User: What surface does this 88-residue minibinder cover on its target, the GCN5-related N-acetyltransferase from Melissococcus plutonius?

Target: MNYYTKQLKELTSEQFYRIAQLRISVFVVEQNCPYQEIDTLDEIAWHIWLEDEKDNIVGYTRVINYEDYASFGRVLIAPTYRNSGLGKSLVAHTISFINEKYPNQPIVISGQAYLKMFYESFGFQAISDRYLEDNIPHIKMRKVFSSDK

Starting binder: SRMSEEELAERLMRDLGMSEEERREFRRSPFYQSYRGVFGENGPFSQFDDDFRPDGMSEEEFQRRFYELLREDFEDLRDAFYKWRREQ

Folding the sequences together gives this model.
């Protein structure tokens, strides 16, 4: 399996088509949550994805750098690859990229609240009360920069 | 032992004191419909199922803490549902 990291202008139209198809299938269709899933942040983001040996996209995250912190979201594993242990490696890879590209910046995410323990295992700590986003409880979490990881 | 999505949701709603009528109405509401995919075997939540458990945590402790997180979620959804219903 291979990781790729590109900004929008570096993606082929086929690569972006496959990314968008997978994001919509997960975040709009599976979650039954109609919203503008492809948004203007895609224009400034780093698109990180994982391919299997047949060049199928099996995992994806989106990284946004804000001036005072970096963030990632749109974390997904393709349905056929779930329960295979890829979620941990995908998030670890994304954090490693951010730490290398944007050293000394904390990482702040808006994560689904039921994943709190998962993100805590990477060193994130909650920094907000719970809130609903698209009828799904969320919590903001922050990880300070660490040279250990 | 794993409960089905529907069994788990029903247990959560009962634990929060919802009546049979309230549980039926809640299941049809946008709050439950948006959330139900989160803990289903084929939903976005399942994409992290094997990796969701922190290293060094027993399966029993993980299941207990995970249930409490889902209960907190359902409490938020129930409260939003009650507010929405009153405003209708």
């Amino acid at each position: 399996m291979n990781y790729y990291t590109k900004q929008l202008k570096e993606l082929t139209s086929e690569q972006f088509y496959r990314i968008a198809q997978l994001r919509i299938s997960v975040f709009v269709v599976e979650q039954n949550c109609p919203y503008q899933e492809i948004d203007t942040l895609d224009e400034i983001a780093w698109h990180i994805w994982l391919e299997d040996e047949k060049d199928n996209i099996v995992g994806y995250t989106r990284v946004i750098n804000y001036e005072d912190y970096a963030s990632f979201g749109r974390v997904l594993i393709a349905p056929t690859y779930r329960n295979s242990g890829l979620g941990k490696s995908l998030v670890a890879h994304t954090i490693s990229f951010i730490n290398e590209k944007y050293p000394n910046q904390p990482i702040v995410i808006s994560g689904q609240a039921y994943l709190k323990m998962f993100y805590e295992s990477f060193g994130f700590q909650a920094i907000s009360d719970r809130y609903l986003e698209d009828n799904i409880p969320h919590i903001k979490m922050r990880k300070v920069f660490s040279s250990d990881k | 032992s794993r409960m089905s999505e529907e069994e788990l949701a029903e247990r959560l709603m009962r634990d929060l004191g919802m009546s049979e009528e309230e549980r039926r109405e809640f299941r049809r509401s946008p709050f439950y419909q948006s959330y139900r995919g989160v803990f289903g075997e084929n939903g976005p939540f399942s994409q992290f199922d094997d990796d969701f458990r922190p290293d060094g945590m027993s399966e029993e402790e993980f299941q207990r803490r995970f249930y409490e997180l889902l209960r907190e979620d359902f409490e938020d959804l129930r409260d939003a549902f009650y507010k929405w219903r009153r405003e209708q």

Expert: It covers a largely hydrophobic patch formed by target Tyr114, Leu115, Met117 and Phe118, and extends over Asn135, Ile136 and Pro137. The target's Arg82, Lys88 and Arg130 add positive charge. The binder meets this surface with helix 3, helix 4 and the long loop between them. All structures and outcomes here are computed predictions, and none is an experimental measurement.

User: What happens with M57F in the loop and D73F in helix 4?

Expert: The design ranks far worse than the start. Binder Met57 originally rests against target Met117, while Asp73 forms a salt bridge with target Arg130 and touches Pro137. With both phenylalanines, the binder cannot be placed reliably. Lost charge pairing or added bulk could be responsible.

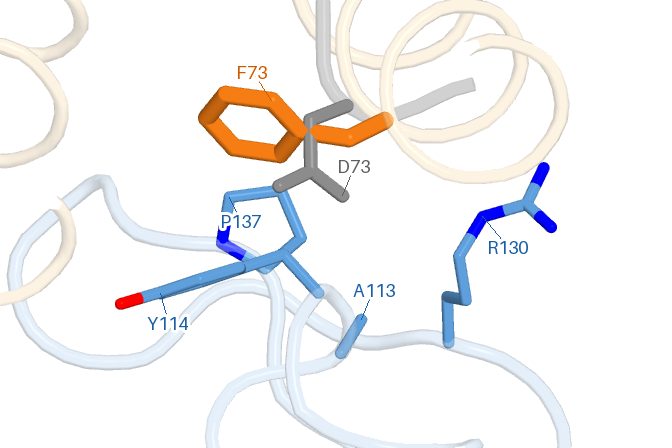
D73F is shown with the old side chain in gray, the new one in orange, and target Ala113, Tyr114, Arg130 and Pro137 in blue. Throughout, dashed lines are the polar contacts of just the one model drawn; the text counts only contacts that most of the models share.

User: How about G37E in helix 3 with E72L in helix 4?

Expert: Predicted affinity is about the same, so the start remains the best design so far. Binder Gly37 only grazes target Glu30, whereas glutamate reaches Asn32. Leucine at 72 gives up a salt bridge to target Arg130, and binder Asn42 loses its backbone hydrogen bond to target Arg82. These changes may offset each other or simply matter little.

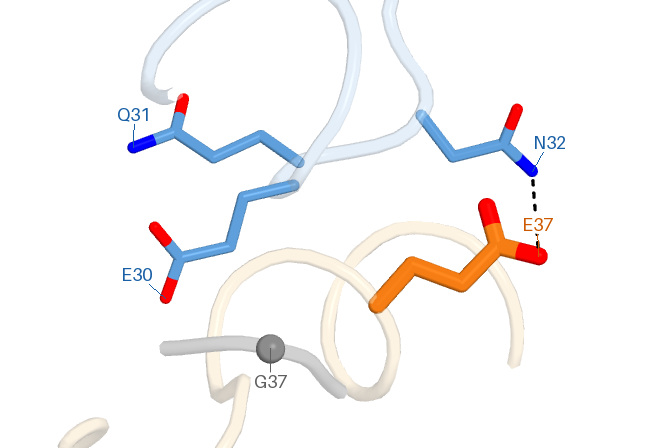
G37E appears beside target Glu30, Gln31 and Asn32.

User: And Q33N in helix 3 with L69I in helix 4?

Expert: The modelled interface deteriorates sharply, leaving no dependable pose. Binder Gln33 hardly reaches target Asn32, but Leu69 sits against target Tyr114 and Met117. Isoleucine branches closer to the backbone and may fit that helical site less well, though its effect is not isolated.

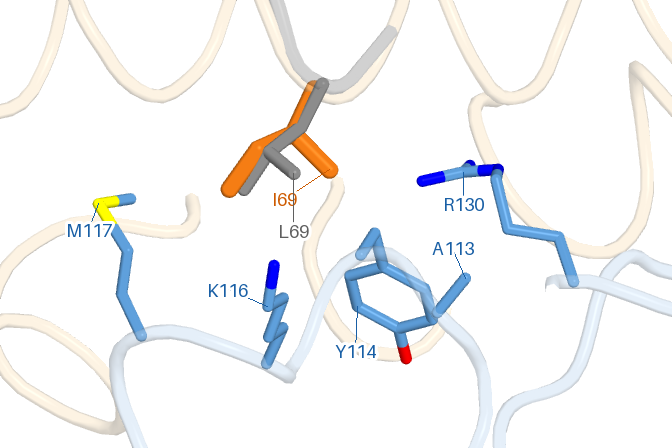
L69I is shown with target Tyr114, Lys116, Met117 and Arg130.

User: What do Q47P in the loop and F66L in helix 4 do?

Expert: This design ranks better and becomes the best design so far, so both substitutions carry forward. Binder residue 47 moves from target Arg82 to Tyr114, while the smaller Leu66 only brushes the tyrosine that Phe66 lay against. Binder Tyr35, Val38 and Phe45 gain contacts with target Tyr114, Gln31 and Val75, respectively. Proline may stiffen the loop in a useful shape, or leucine may make room for it to settle.

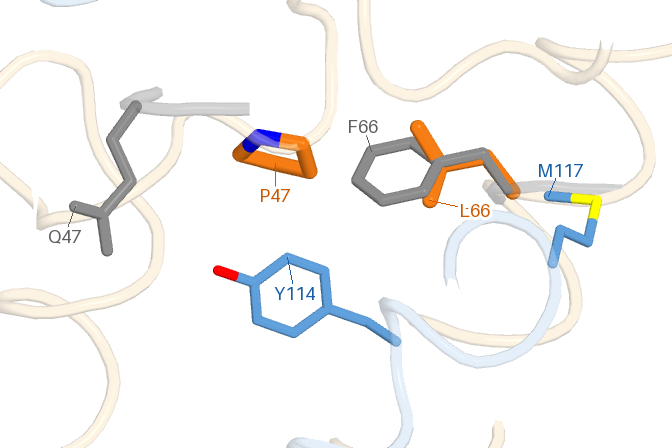
Q47P and F66L are shown near target Tyr114 and Met117, with the old binder laid onto the new pose.

User: On that background, what about Q33V with L69I?

Expert: Predicted affinity is lower. Binder residue 33 has no stable contact in either form. Ile69 keeps target Tyr114 and Met117 but loses leucine's contact with Lys116, and neighboring binder Leu70 comes off Tyr114. Both designs containing L69I fall behind, which suggests that leucine's shape matters, although both also change position 33.

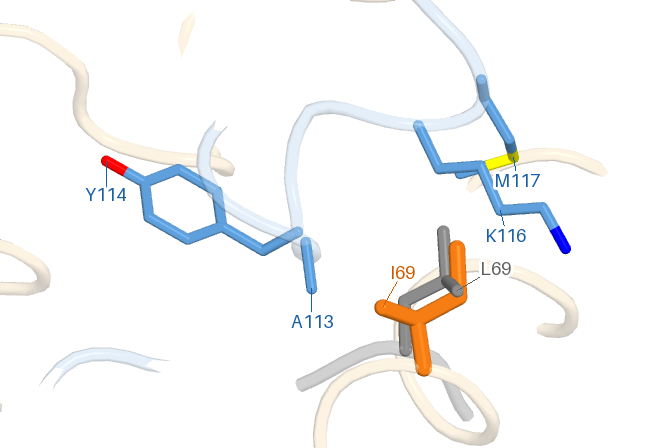
L69I appears among target Ala113, Tyr114, Lys116 and Met117.

User: What follows from Y35F in helix 3 and F52D in the loop?

Expert: The pair is expected to hurt badly. Beforehand, binder Tyr35 lies against target Tyr114 and Pro137, and Phe52 against target Leu115 and Phe118. Afterward, no reliable pose emerges. Placing a charged aspartate on that hydrophobic patch is a plausible cause, but the missing tyrosine hydroxyl could contribute.

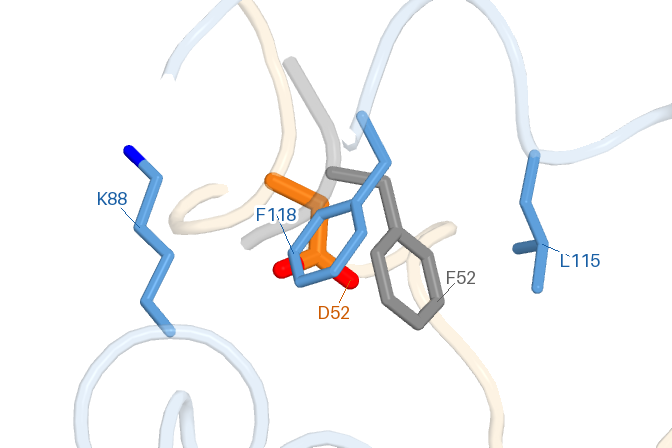
F52D is shown with target Lys88, Leu115 and Phe118.

User: How does G37K fare with D76E in helix 4?

Expert: The ranking is essentially unchanged, and the pair is not kept. Binder Lys37 leans on target Gln31, which glycine only skims. Glu76 trades aspartate's salt bridge with target Arg130 for contact with Leu132, so that bridge appears replaceable.

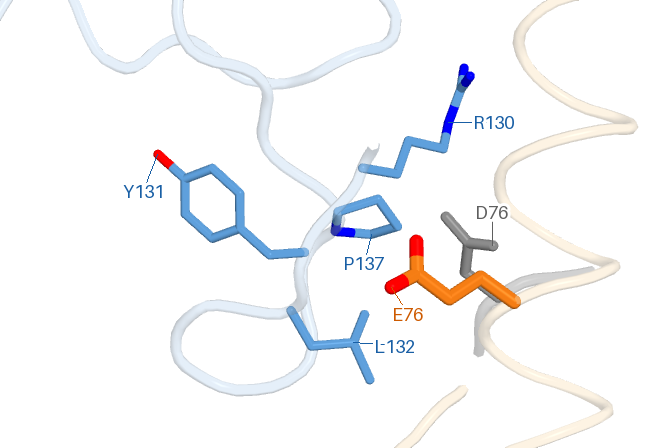
D76E appears beside target Arg130, Tyr131, Leu132 and Pro137.

User: What about the loop substitutions D51N and F52Y?

Expert: Predicted affinity holds about level, so neither carries forward. Binder Asn51 hydrogen-bonds to the target backbone at Asn83 instead of Gly85. Tyr52 keeps target Phe118 but loses Leu115. A small polar residue followed by an aromatic one seems to preserve enough of the original chemistry.

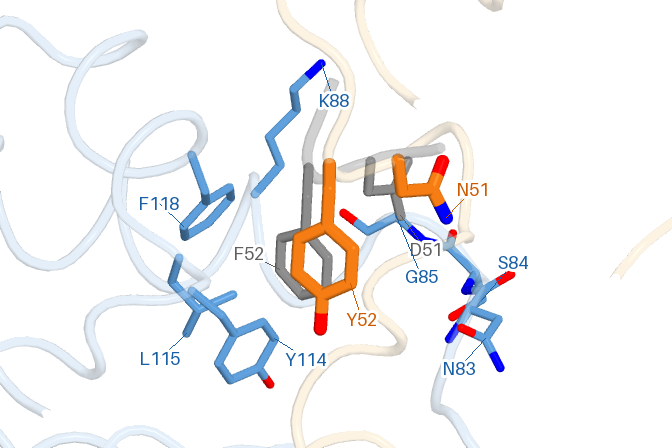
D51N and F52Y are shown with target Asn83, Gly85, Leu115 and Phe118.

User: And F45A with F52L, also in the loop?

Expert: The design ranks about the same, leaving the best design so far in place. Binder Ala45 loses the ring's contacts with target Val75 and Leu115 but retains the backbone hydrogen bond to Tyr114. Leu52 holds target Leu115 and lets go of Phe118. Binder Phe48 now reaches target Val75, which may compensate for the smaller side chains.

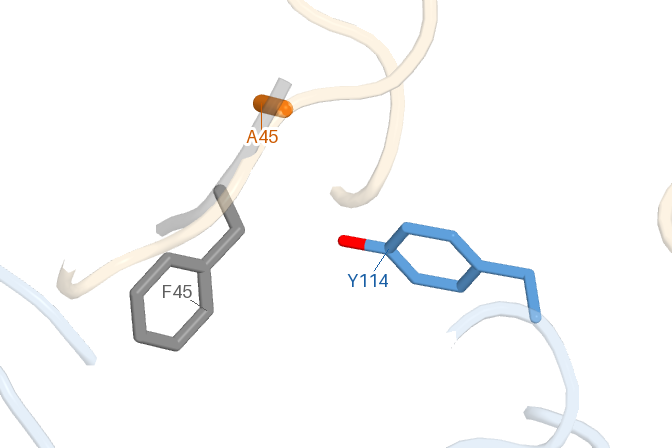
F45A is shown near target Tyr114, with the old binder superimposed on the new pose.

User: What is the effect of E41Y in the loop together with D73V?

Expert: The modelled interface deteriorates. Binder residue 41 makes no lasting contact either way. Val73 touches target Ala113 and Pro137 but cannot replace aspartate's salt bridge to Arg130, and binder Tyr35 loses its packing. Together with the D73F design, this suggests that the charge at 73 is useful, though neither tests it alone.

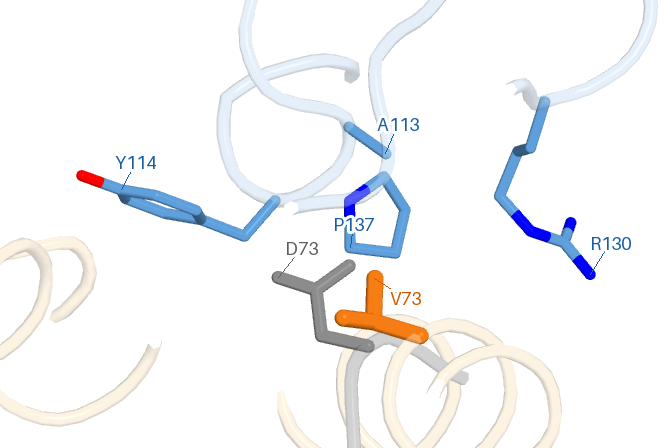
D73V appears with target Ala113, Tyr114, Arg130 and Pro137.

User: How do P44Y in the loop and E72D compare?

Expert: They make little predicted difference and are not retained. Binder Pro44 contacts target Val26 and Gln31, whereas tyrosine finds no consistent partner. The shorter Asp72 exchanges a salt bridge with target Arg130 for a backbone hydrogen bond. The contacts do not explain why these losses are tolerated.

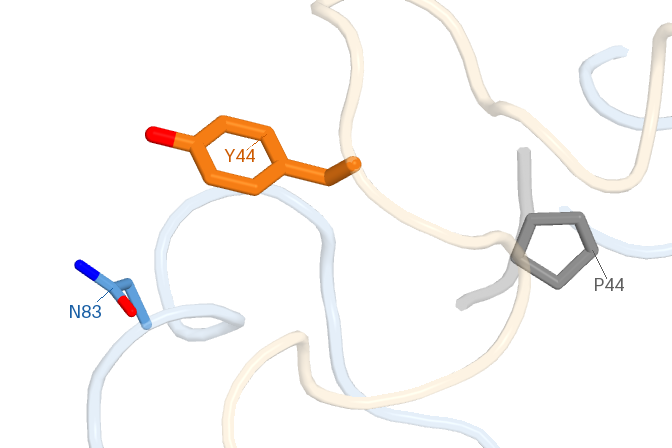
P44Y is shown near target Asn83, with the old binder overlaid on the new pose.

User: What about L70M and E72Y, both in helix 4?

Expert: This combination ranks worse. Binder Met70 scarcely reaches target Tyr114, which leucine packs against, and Tyr72 lies along target Arg130 without a salt bridge. Other designs lose that bridge with little consequence, so looser packing at 70 or the bulk of tyrosine is a likelier explanation.

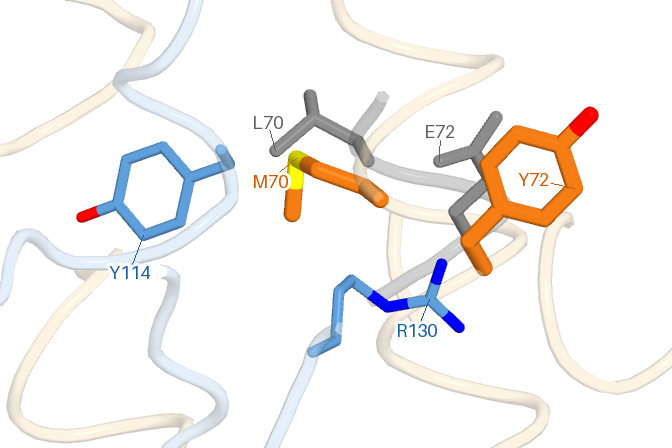
L70M and E72Y appear with target Tyr114 and Arg130.

User: And F31L in helix 3 with E41Y?

Expert: These substitutions are expected to hurt. Binder residue 31 contacts target Asn135 as either side chain, and Tyr41 gains only glancing contact with target Glu30 and Arg82. Both designs containing E41Y rank worse, but the contacts offer no clear reason.

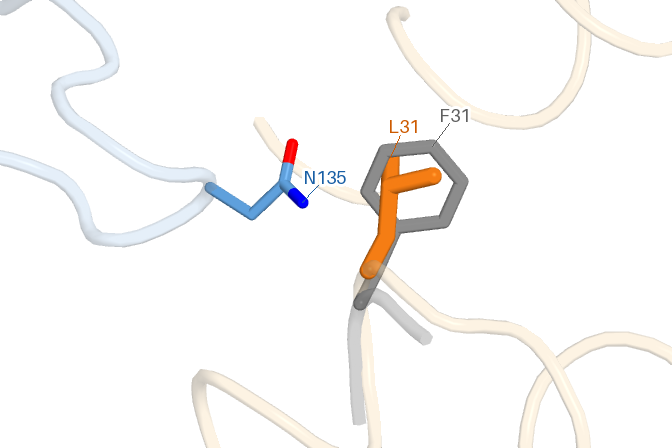
F31L is shown beside target Asn135.

User: What happens with P54W in the loop and L70I?

Expert: Predicted affinity is far lower, and the binder's placement becomes uncertain. In the best design so far, binder Pro54 fits against target Met117 and Ser121, and Leu70 against target Tyr114. Tryptophan may be too large or may release the loop's bend, while isoleucine could disturb the helix's packing.

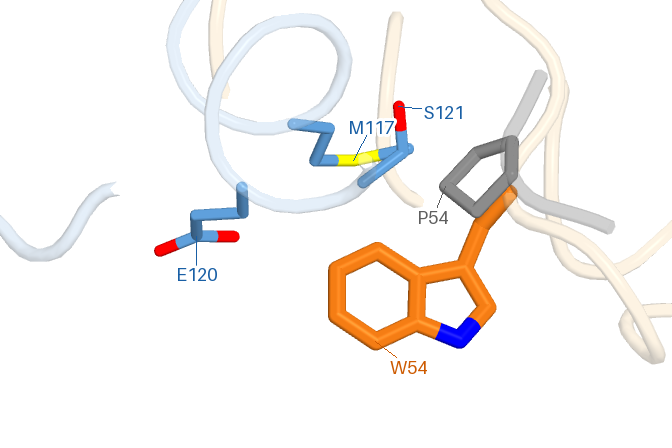
P54W appears with target Met117, Glu120 and Ser121.

User: How about Q33Y and S34T in helix 3?

Expert: The design ranks much worse. Binder Tyr33 gains a contact with target Asn32, while Thr34, like serine, only skims the surface around target Asn135. Binder Tyr35 comes away from target Tyr114 and Pro137, and Pro54 from target Ser121. The larger side chains may shift the helix at the expense of existing packing.

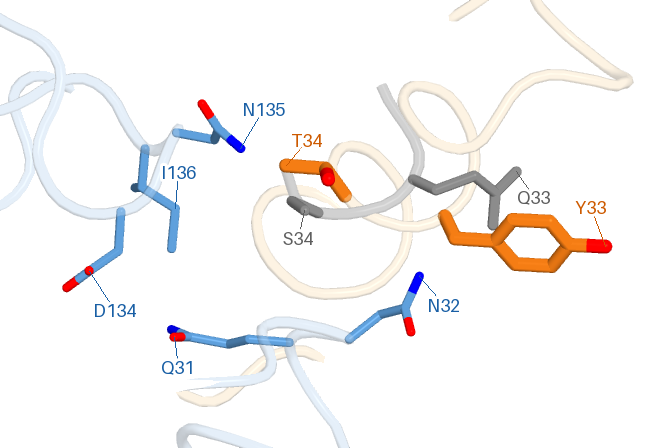
Q33Y and S34T are shown with target Gln31, Asn32, Asn135 and Ile136.

User: What if two loop prolines change, as P44L and P54K?

Expert: The modelled interface deteriorates. Binder residue 44 leaves target Val26 and Gln31 for Leu76, and Lys54 loses proline's contacts with target Met117 and Ser121. Binder Met57 also slips off Met117. Since the P44Y design is tolerated and both designs replacing Pro54 suffer, position 54 is the stronger suspect.

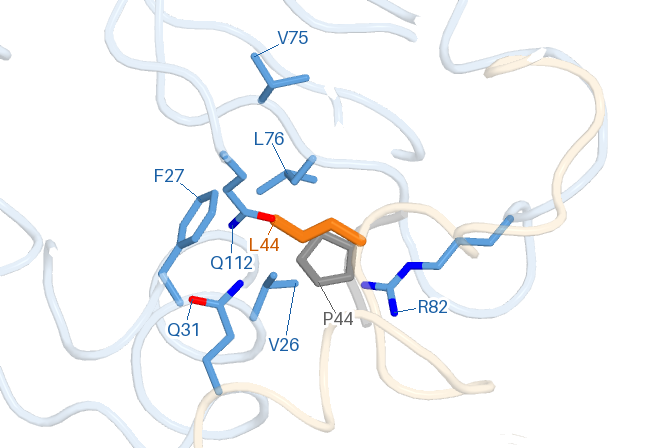
P44L appears among target Val26, Gln31, Val75 and Leu76.

User: What do Y35Q and L70Q give?

Expert: They give a large drop in predicted affinity. Binder Gln35 hydrogen-bonds to the backbone of target Asn135 but abandons Tyr114 and Pro137, and Gln70 also loses Tyr114. Binder Asp49 and Asp51 lose hydrogen bonds to the target backbone as well. Flexible polar amides are probably poor replacements for the nonpolar surface around those target rings.

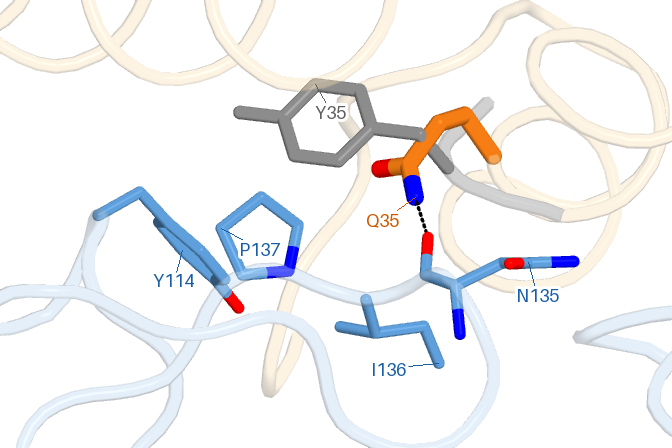
Y35Q is shown with target Tyr114, Asn135, Ile136 and Pro137.

User: How does G37K fare with D76V?

Expert: The modelled interface improves, making this the best design so far. Binder Lys37 only grazes target Gln31 and Asn32. Val76 replaces a salt bridge with packing against target Arg130 and Leu132. Binder Arg65 gains a salt bridge to target Glu120, and Leu69 a backbone hydrogen bond to Arg130. The earlier G37K design with Glu76 is neutral and differs only at 76, which points to valine. It probably suits Leu132 and the nonpolar stem of Arg130.

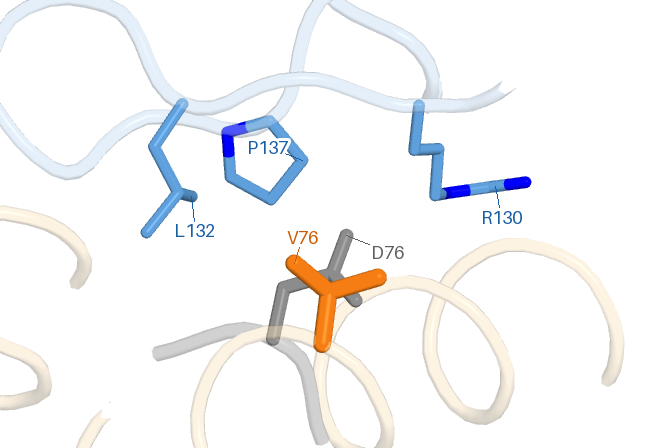
D76V appears beside target Arg130, Leu132 and Pro137.

User: Which design is best overall?

Expert: The one carrying G37K, Q47P, F66L and D76V. It ranks far better than the start, and its interface is predicted with confidence.

Final binder: SRMSEEELAERLMRDLGMSEEERREFRRSPFYQSYRKVFGENGPFSPFDDDFRPDGMSEEEFQRRLYELLREDFEVLRDAFYKWRREQ

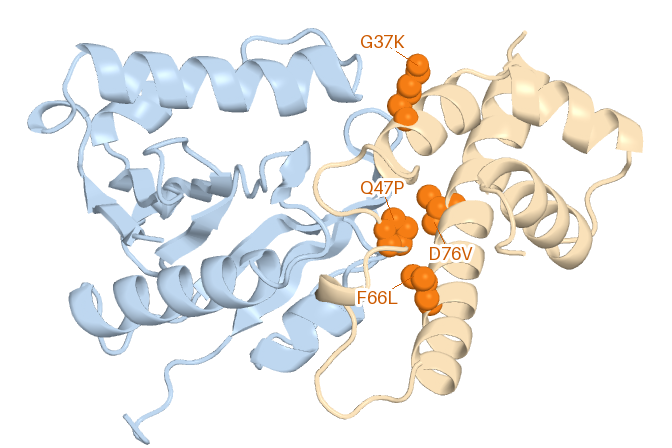
The whole final complex shows the target in pale blue and the binder in pale orange, with the side chains of G37K, Q47P, F66L and D76V as orange spheres.

User: What does this target want from a binder?

Expert: The predictions favor close nonpolar cover of the central patch. Binder Pro47, Leu69 and Leu70 meet target Tyr114, while binder Pro54, Met57 and Phe62 meet target Met117. They also favor a ring at binder position 35 against target Pro137, and an aromatic residue or leucine at 52 near target Leu115 and Phe118.

Around target Arg130, the preferred arrangement is an acidic binder Asp73 with a small hydrophobic Val76, while the charge at 72 appears dispensable. Binder Asp49 and Asp51 supply hydrogen bonds to the target backbone from Asn83 to Gly85, and binder Asp55 and Arg65 pair with target Lys88 and Glu120.

The predictions argue against aspartate at 52, glutamines at 35 and 70, hydrophobic residues at 73, isoleucine at 69, tyrosine at 41, extra bulk at 33 and 34, and replacing Pro54 or Leu70. Each of these warnings comes from paired substitutions, so the blame on any single position remains an inference.